Scientist: The target is a NUDIX domain-containing protein from Bacillota, or possibly one domain of it: MGYIQTIRKKVGHDRIVAVGAGVFVYQDRKVLLQKRKDNLCWALHGGIVEMGEEVEDAAKRELYEETGLVANKLELLGVFSGETRMYTYPNGDEVYLIGIVYVCNDFSGELIPETDETLELKWFDIDDLPQQISPPNIKPLESFVQFMKARSM

The starting design is a 67-residue minibinder: MQEEIDKIVEKFKENGVSDEHAELIKKILEEKGGDPEILAYFAFLAKQMKPPSAEYYAEYIIKRFLN

Here is the predicted structure of the unmutated complex.
């Protein structure tokens, strides 16, 4: 039983502080995003860092679980905190979600078409991104686009 | 649907979004709110928007959805 499941039994929907680890997987000018089942928004791949888990390992674990891809190398994009990380899940659970976000263009494996949490995985050109971005991913995605433009990829 | 749009716009205003931006959000919803995913997304954002970040999210949706 993971940390979130355990703590929710104790505090219900009350706001907690949590650390998320996520990754933008990219190839050429395209980024892989997932449409989530819970809020029908497009998001990067990631989830909660578990007790004692290294943040890079959490990012790789969540990527594999959600997409089937194995990241061979991660580069830190940034740490995202503050008011834009106050998030209320569709079920009413409240979190202040500090986000550690990586980028990855060195990966292997095959995409899973759908999971319990994901409706769709899709590659988007950075000039044609979807509109319904999950709120906590809005700032990280903007930073990712700047990262891509700086590299002229 | 107009009643739901008005509730969403009022929630943005309660969270500190300017009258100018709230009017633009209302126009977007009147044009595109027939799509249940768009309507749900704006309602979801209104729930997330708290001062001082509310204008940040308002500017995002105006930029992405207006024209």
């Amino acid at each position: 039983m993971g940390y979130i499941q355990t703590i929710r039994k104790k505090v219900g929907h009350d706001r907690i502080v949590a650390v998320g680890a996520g990754v933008f997987v990219y190839q050429d000018r395209k980024v892989l995003l997932q449409k989530r089942k819970d809020n029908l928004c497009w998001a990067l791949h990631g989830g909660i860092v578990e007790m004692g888990e290294e943040v890079e390992d959490a990012a790789k674990r969540e990527l594999y679980e959600e997409t089937g891809l194995v990241a061979n190398k991660l580069e830190l994009l940034g740490v995202f905190s503050g008011e834009t990380r106050m998030y209320t899940y569709p079920n009413g659970d409240e979190v202040y979600l500090i986000g550690i976000v990586y980028v990855c263009n060195d990966f292997s494996g095959e995409l899973i078409p759908e999971t319990d949490e994901t409706l769709e995985l899709k590659w988007f050109d950075i000039d044609d991104l979807p509109q319904q971005i999950s709120p906590p991913n809005i700032k990280p995605l903007e930073s990712f686009v700047q990262f891509m433009k700086a590299r002229s990829m | 649907m107009q009643e739901e749009i008005d509730k969403i716009v009022e929630k943005f205003k309660e969270n500190g979004v300017s009258d100018e931006h709230a009017e633009l959000i209302k126009k977007i919803l009147e044009e595109k709110g027939g799509d249940p995913e768009i309507l749900a997304y704006f309602a979801f954002l209104a729930k997330q928007m708290k001062p001082p970040s509310a204008e940040y999210y308002a500017e995002y949706i105006i930029k992405r959805f207006l024209n």

What does the site look like?

Colleague: The binder's third helix lays Y41, F44, L45 and Q48 across a target surface that includes C41, Y87, I133 and P135, while binder E37 forms a salt bridge with target K35. The following loop passes target E83. The fourth helix then sets Y56, Y57, Y60, R64 and F65 along the target from T84, past I138, to the loop around Q131. All structures and binding effects here are computed estimates, which experiments would have to confirm.

Scientist: With the starting design as the reference, what does Y to F at position 57 do?

Colleague: The predicted effect is neutral, so the reference stays. Removing the hydroxyl from this fourth-helix residue costs a hydrogen bond to the backbone of target T84, but the ring still rests against T84, P135 and I138. That bond appears dispensable.

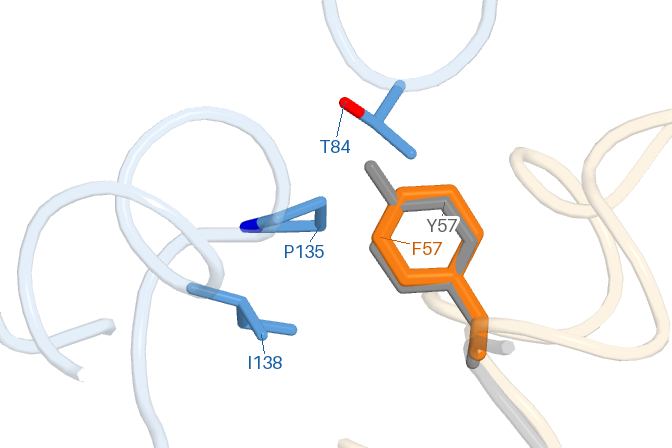
Y to F at position 57 beside target T84, P135 and I138, with the old side chain gray, the new one orange and target residues blue. These views use one predicted model apiece and draw its polar contacts as dashes; the description keeps to bonds found in a majority of the models.

Scientist: And Y to I at position 60, a turn further along?

Colleague: This variant is predicted to bind worse. The tyrosine contacts target I133 and I138 and hydrogen-bonds to the Q131 backbone. Isoleucine meets I138 and K139 instead, and the binder shifts, separating its Y56 from target I138. The shorter side chain probably cannot span the distance to the target loop.

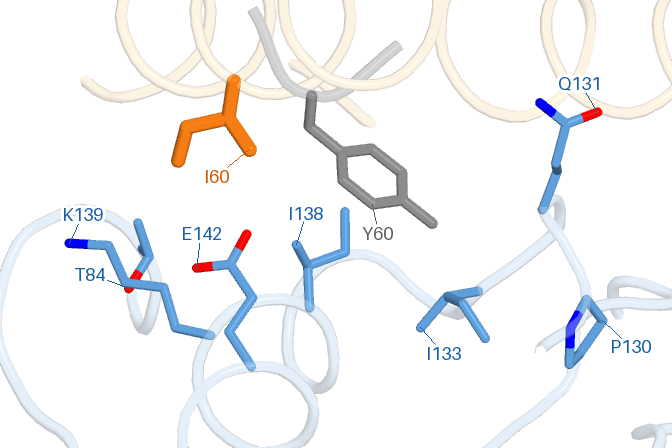
Y to I at position 60, with target Q131, I133, I138 and K139.

Scientist: In the third helix, what about Y to H at position 41?

Colleague: The predicted effect is strongly negative. Binder Y41 lies against target C41, Q132 and I133 and hydrogen-bonds to the I133 backbone. With histidine, no reliable binding arrangement emerges, perhaps because the smaller, more polar ring cannot supply the same reach and packing.

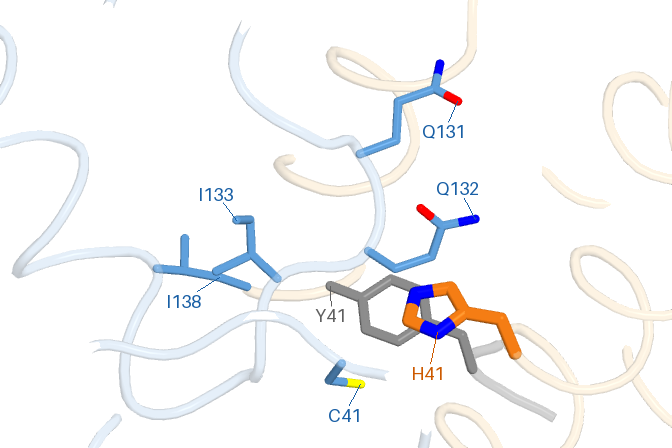
Y to H at position 41, with target C41, Q132 and I133.

Scientist: How does Y to Q at position 56 fare?

Colleague: It is predicted to bind worse. This fourth-helix tyrosine covers target T84, I138 and K139 and hydrogen-bonds to E142. Glutamine keeps T84 and finds a hydrogen bond to E83, but leaves the others. A new polar contact seems a poor trade for the ring's broad surface.

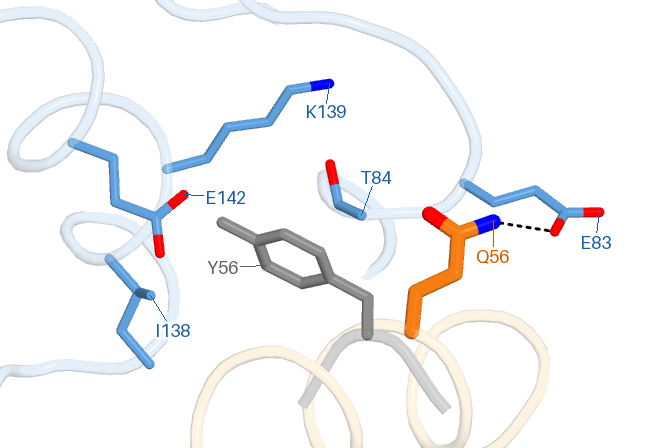
Y to Q at position 56, with target E83, T84, I138, K139 and E142.

Scientist: Near the binder's C terminus, what follows from F to I at position 65?

Colleague: The predicted effect is negative. The phenylalanine leans on target Q131, whereas the variant cannot be placed on the target with confidence. A flat ring may suit that glutamine better than a branched side chain does.

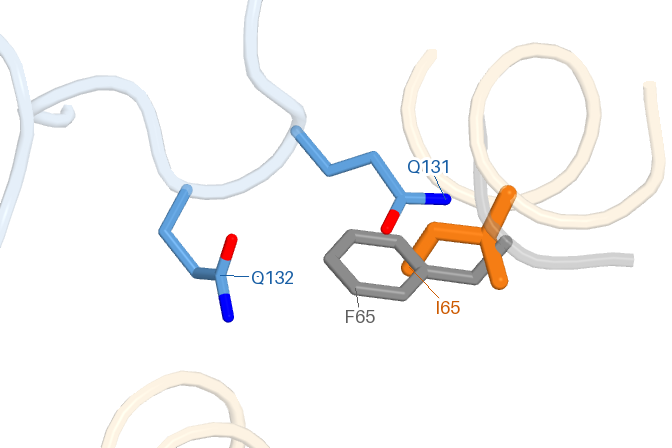
F to I at position 65, overlaid on the reference pose beside target Q131 and Q132.

Scientist: What about K to Y at position 63, in the same helix?

Colleague: That variant is predicted to bind worse. Neither side chain touches the target consistently, so local contacts do not explain it. Farther away, binder Q48 loses its hold on target Y87 and T88, though the connection is unclear.

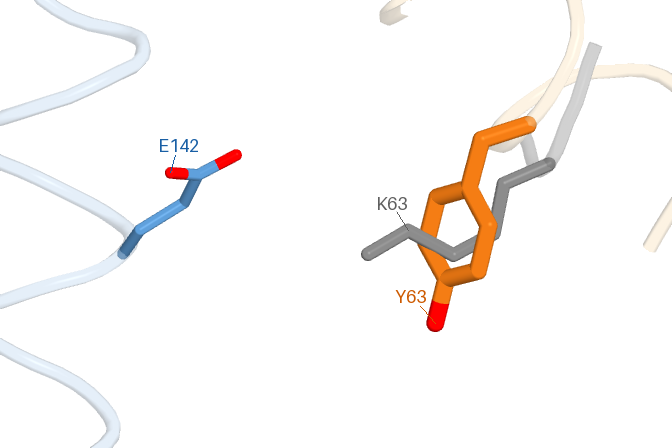
K to Y at position 63, with target E142.

Scientist: And F to Y at position 65?

Colleague: Its predicted effect is negative. The ring stays against target Q131 and gains a hydrogen bond to Q132, but binder Y60 loses its bond to the Q131 backbone, and binder R64 its packing there. Accommodating the hydroxyl may disturb these neighbours.

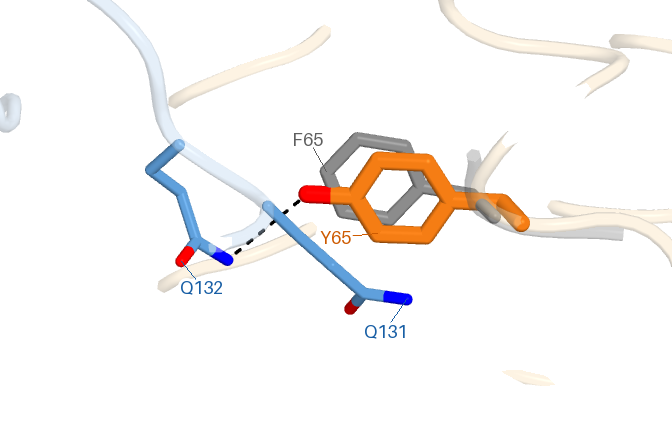
F to Y at position 65, with target Q131 and Q132.

Scientist: In the binder's loop, what does S to Y at position 53 do?

Colleague: Binding is predicted to be worse. Serine touches target E83, and tyrosine reaches M86 as well. However, binder P52 comes away from target E83, and binder Y56 from target I138 and K139, which suggests that the bulky ring displaces nearby packing.

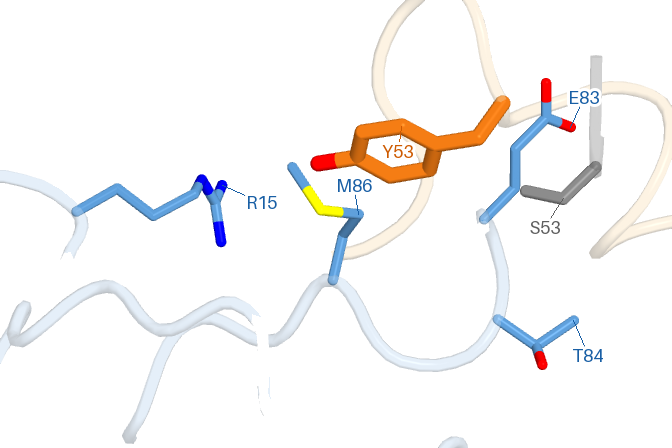
S to Y at position 53, with target R15, E83, T84 and M86.

Scientist: How about P to V at position 51, also in the loop?

Colleague: Predicted binding is essentially unchanged, and the mutation is not kept. Proline only grazes target E83, and valine makes no lasting contact. Binder Y56 loses its contacts with target K139 and E142, apparently at little cost.

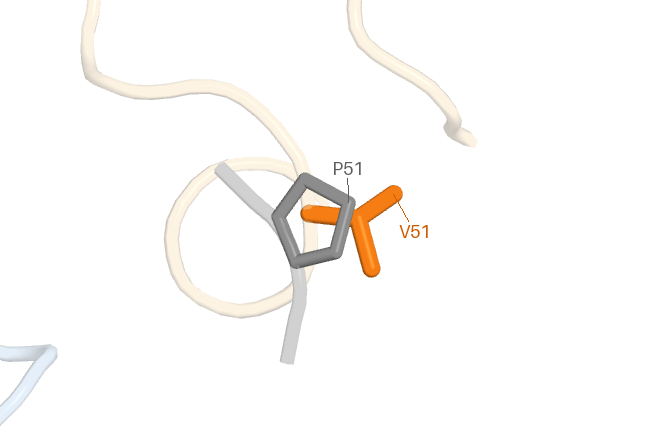
P to V at position 51, with no target residue near enough to be drawn.

Scientist: What happens with Y to L at position 41?

Colleague: The variant is predicted to bind much worse. The tyrosine's contacts with target C41, Q132 and I133 give way to an uncertain placement of the binder. Leucine is hydrophobic but has neither ring nor hydroxyl, so hydrophobicity alone seems insufficient.

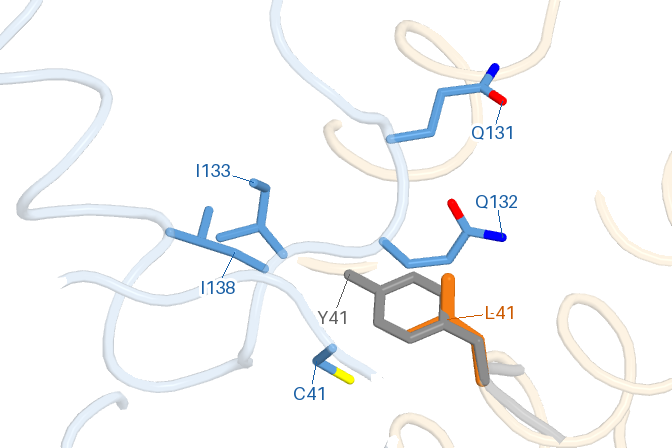
Y to L at position 41, overlaid on the reference pose beside target C41, Q132 and I133.

Scientist: And K to R at position 50, in the loop?

Colleague: The predicted effect is positive, and this variant becomes the reference. Lysine has no stable partner, whereas arginine forms a salt bridge with target E83 and lies against M86. Its longer reach and flat, charged tip probably allow both, outweighing any repulsion from target R15 nearby.

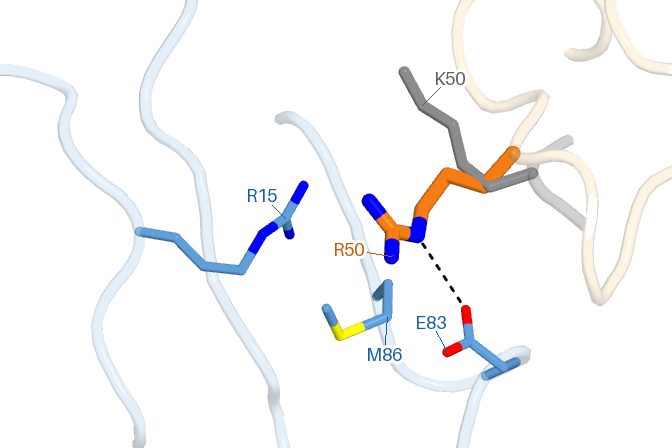
K to R at position 50, with target R15, E83 and M86.

Scientist: With R50 carried forward, what does Y to I at position 56 do?

Colleague: It is predicted to bind far worse. Isoleucine touches only target E83, giving up T84, I138, K139 and E142. The binder shifts, and its F44 and Q48 leave target P135. As with glutamine, losing the ring seems to unsettle the neighbouring helix too.

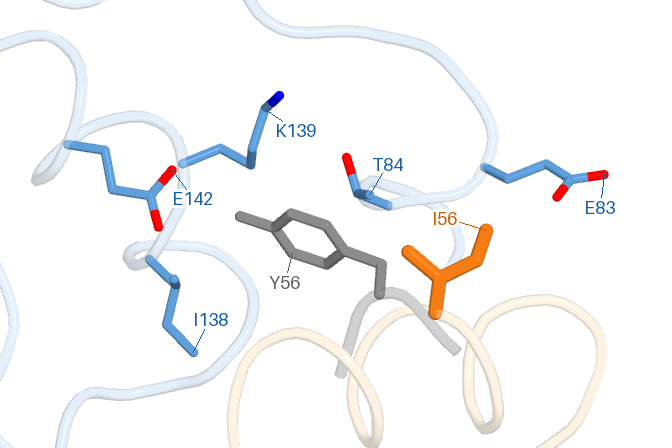
Y to I at position 56, with target E83, T84, I138, K139 and E142.

Scientist: What about F to H at position 44, in the third helix?

Colleague: Here the predicted effect is negative. Phenylalanine spans target N39, C41, Y87 and P135. Histidine retains Y87 and P135 and adds a hydrogen bond to Y87, but loses N39 and C41. The larger, nonpolar ring probably fills this patch better.

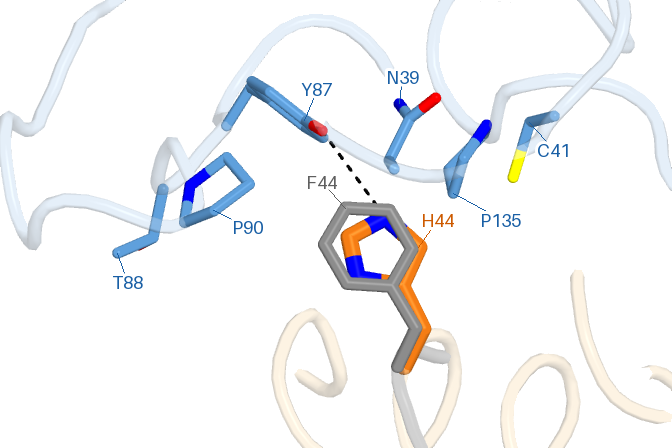
F to H at position 44, with target N39, C41, Y87 and P135.

Scientist: How does Y to L at position 60 compare?

Colleague: It is predicted to bind much worse than the reference. Like isoleucine, leucine contacts target I138 and K139 while losing I133 and the Q131 backbone bond. The salt bridge from binder R50 to target E83 also disappears. Neither aliphatic replacement seems able to match tyrosine's reach.

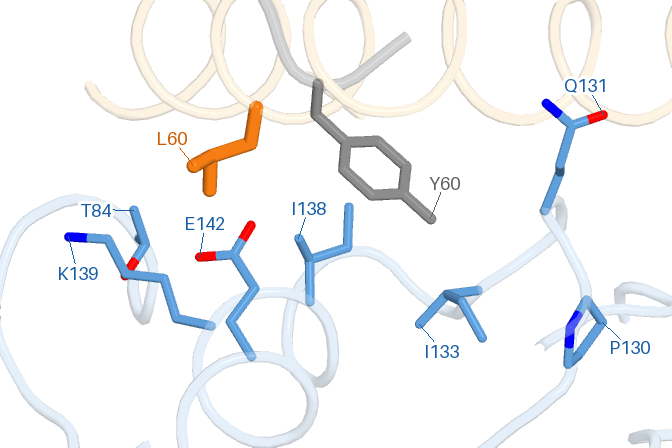
Y to L at position 60, with target Q131, I133, I138 and K139.

Scientist: And Y to D at position 41?

Colleague: A large negative effect is predicted, with no dependable bound arrangement. Aspartate is short and charged, so it probably cannot replace the ring against target C41, Q132 and I133, and would be costly to shield from water.

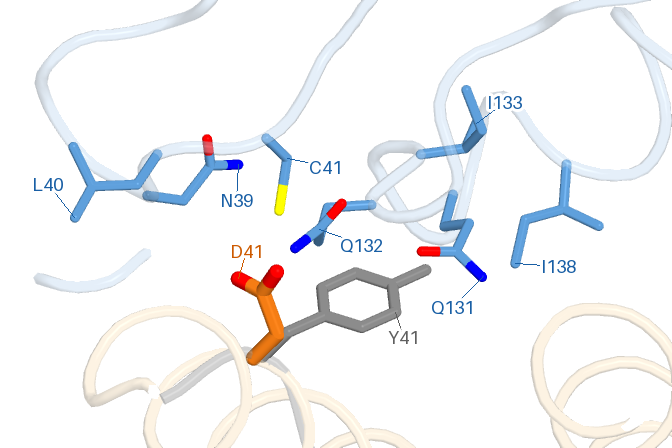
Y to D at position 41, overlaid on the reference pose beside target C41, Q132 and I133.

Scientist: What does R to E at position 64 do in the fourth helix?

Colleague: The predicted effect is strongly negative. Arginine hydrogen-bonds to the backbone of target L129 and P130 and rests against Q131. With glutamate, only the bond from the binder's own backbone to Q131 survives, and binder R50 loses its salt bridge. The likely reason is that backbone carbonyls need a hydrogen-bond donor, which a glutamate side chain cannot provide.

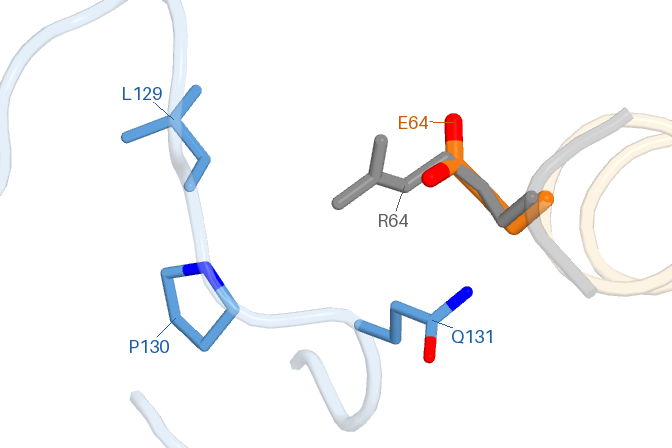
R to E at position 64, with target L129, P130 and Q131.

Scientist: What about Y to E at position 41?

Colleague: This variant is predicted to bind far worse, and its position on the target is unresolved. Glutamate is longer than aspartate, but presumably still brings a charge where target C41, Q132 and I133 favor tyrosine's ring.

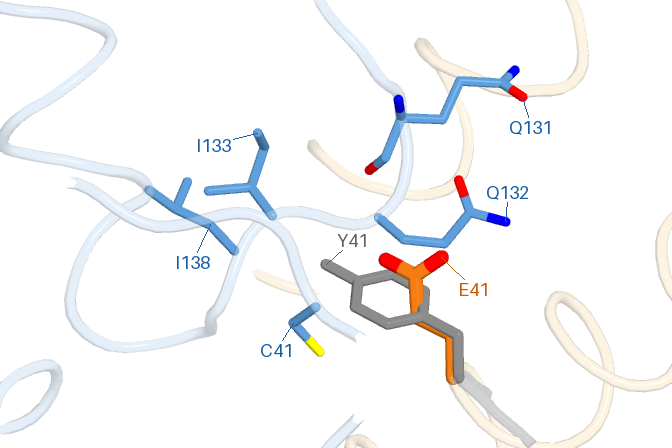
Y to E at position 41, overlaid on the reference pose beside target C41, Q132 and I133.

Scientist: And S to N at position 53?

Colleague: It is predicted to bind better, so N53 joins R50 in the reference. Asparagine keeps serine's contact with target E83 and adds a hydrogen bond to that residue's backbone. A somewhat larger polar side chain may fit more closely here without tyrosine's crowding.

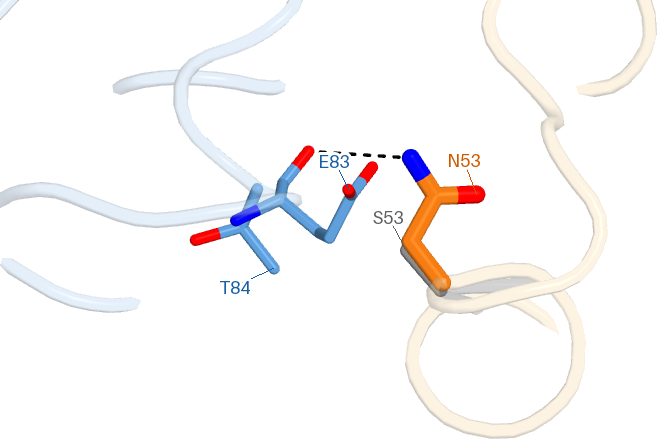
S to N at position 53, with target E83 and T84.

Scientist: From there, what does N to T at position 53 do?

Colleague: The predicted effect is neutral, and asparagine stays. Threonine lacks the bond to the target E83 backbone but touches both E83 and T84, while binder Q48 gains packing against target T88. Compact size and fit may therefore matter more than that particular bond.

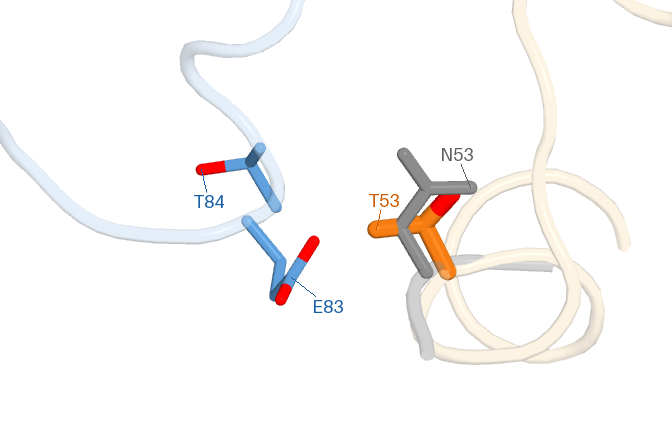
N to T at position 53, with target E83 and T84.

Scientist: Which design comes out best overall?

Colleague: The one combining K to R at position 50 with S to N at position 53. Its interface is modelled with confidence, and it is predicted to bind far better than the start. Its sequence is: MQEEIDKIVEKFKENGVSDEHAELIKKILEEKGGDPEILAYFAFLAKQMRPPNAEYYAEYIIKRFLN

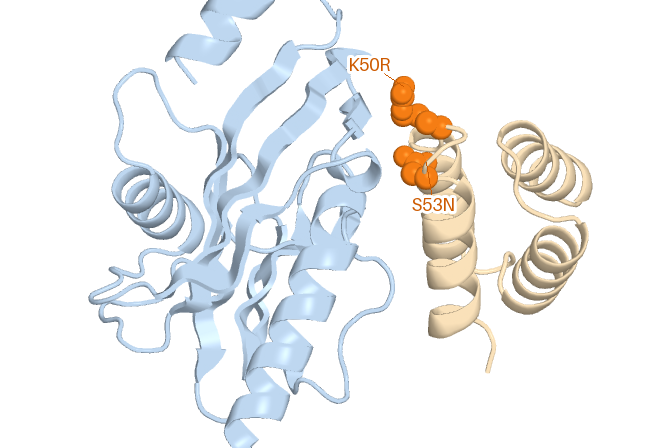
The whole final complex, with the target pale blue, the binder pale orange and the changed side chains, R50 and N53, as orange spheres.

Scientist: So what does this target want from a binder?

Colleague: The predictions favor broad aromatic side chains on the binder's helices. Tyrosines at 41 and 60 combine packing with hydrogen bonds to the target backbone at I133 and Q131, and tyrosine at 56 covers target T84 and I138. Phenylalanine is preferred at 44 and 65, while either ring serves at 57. They also favor arginine at 64 for the backbone of target L129 and P130, and, facing target E83, arginine at 50 with a compact polar residue, asparagine or threonine, at 53.

The changes to avoid, by these predictions, are smaller replacements for the rings at binder positions 41, 44, 56, 60 and 65, acidic residues at 41 or 64, and tyrosine at 53, 63 or 65. New contacts look most useful when they leave the existing packing in place.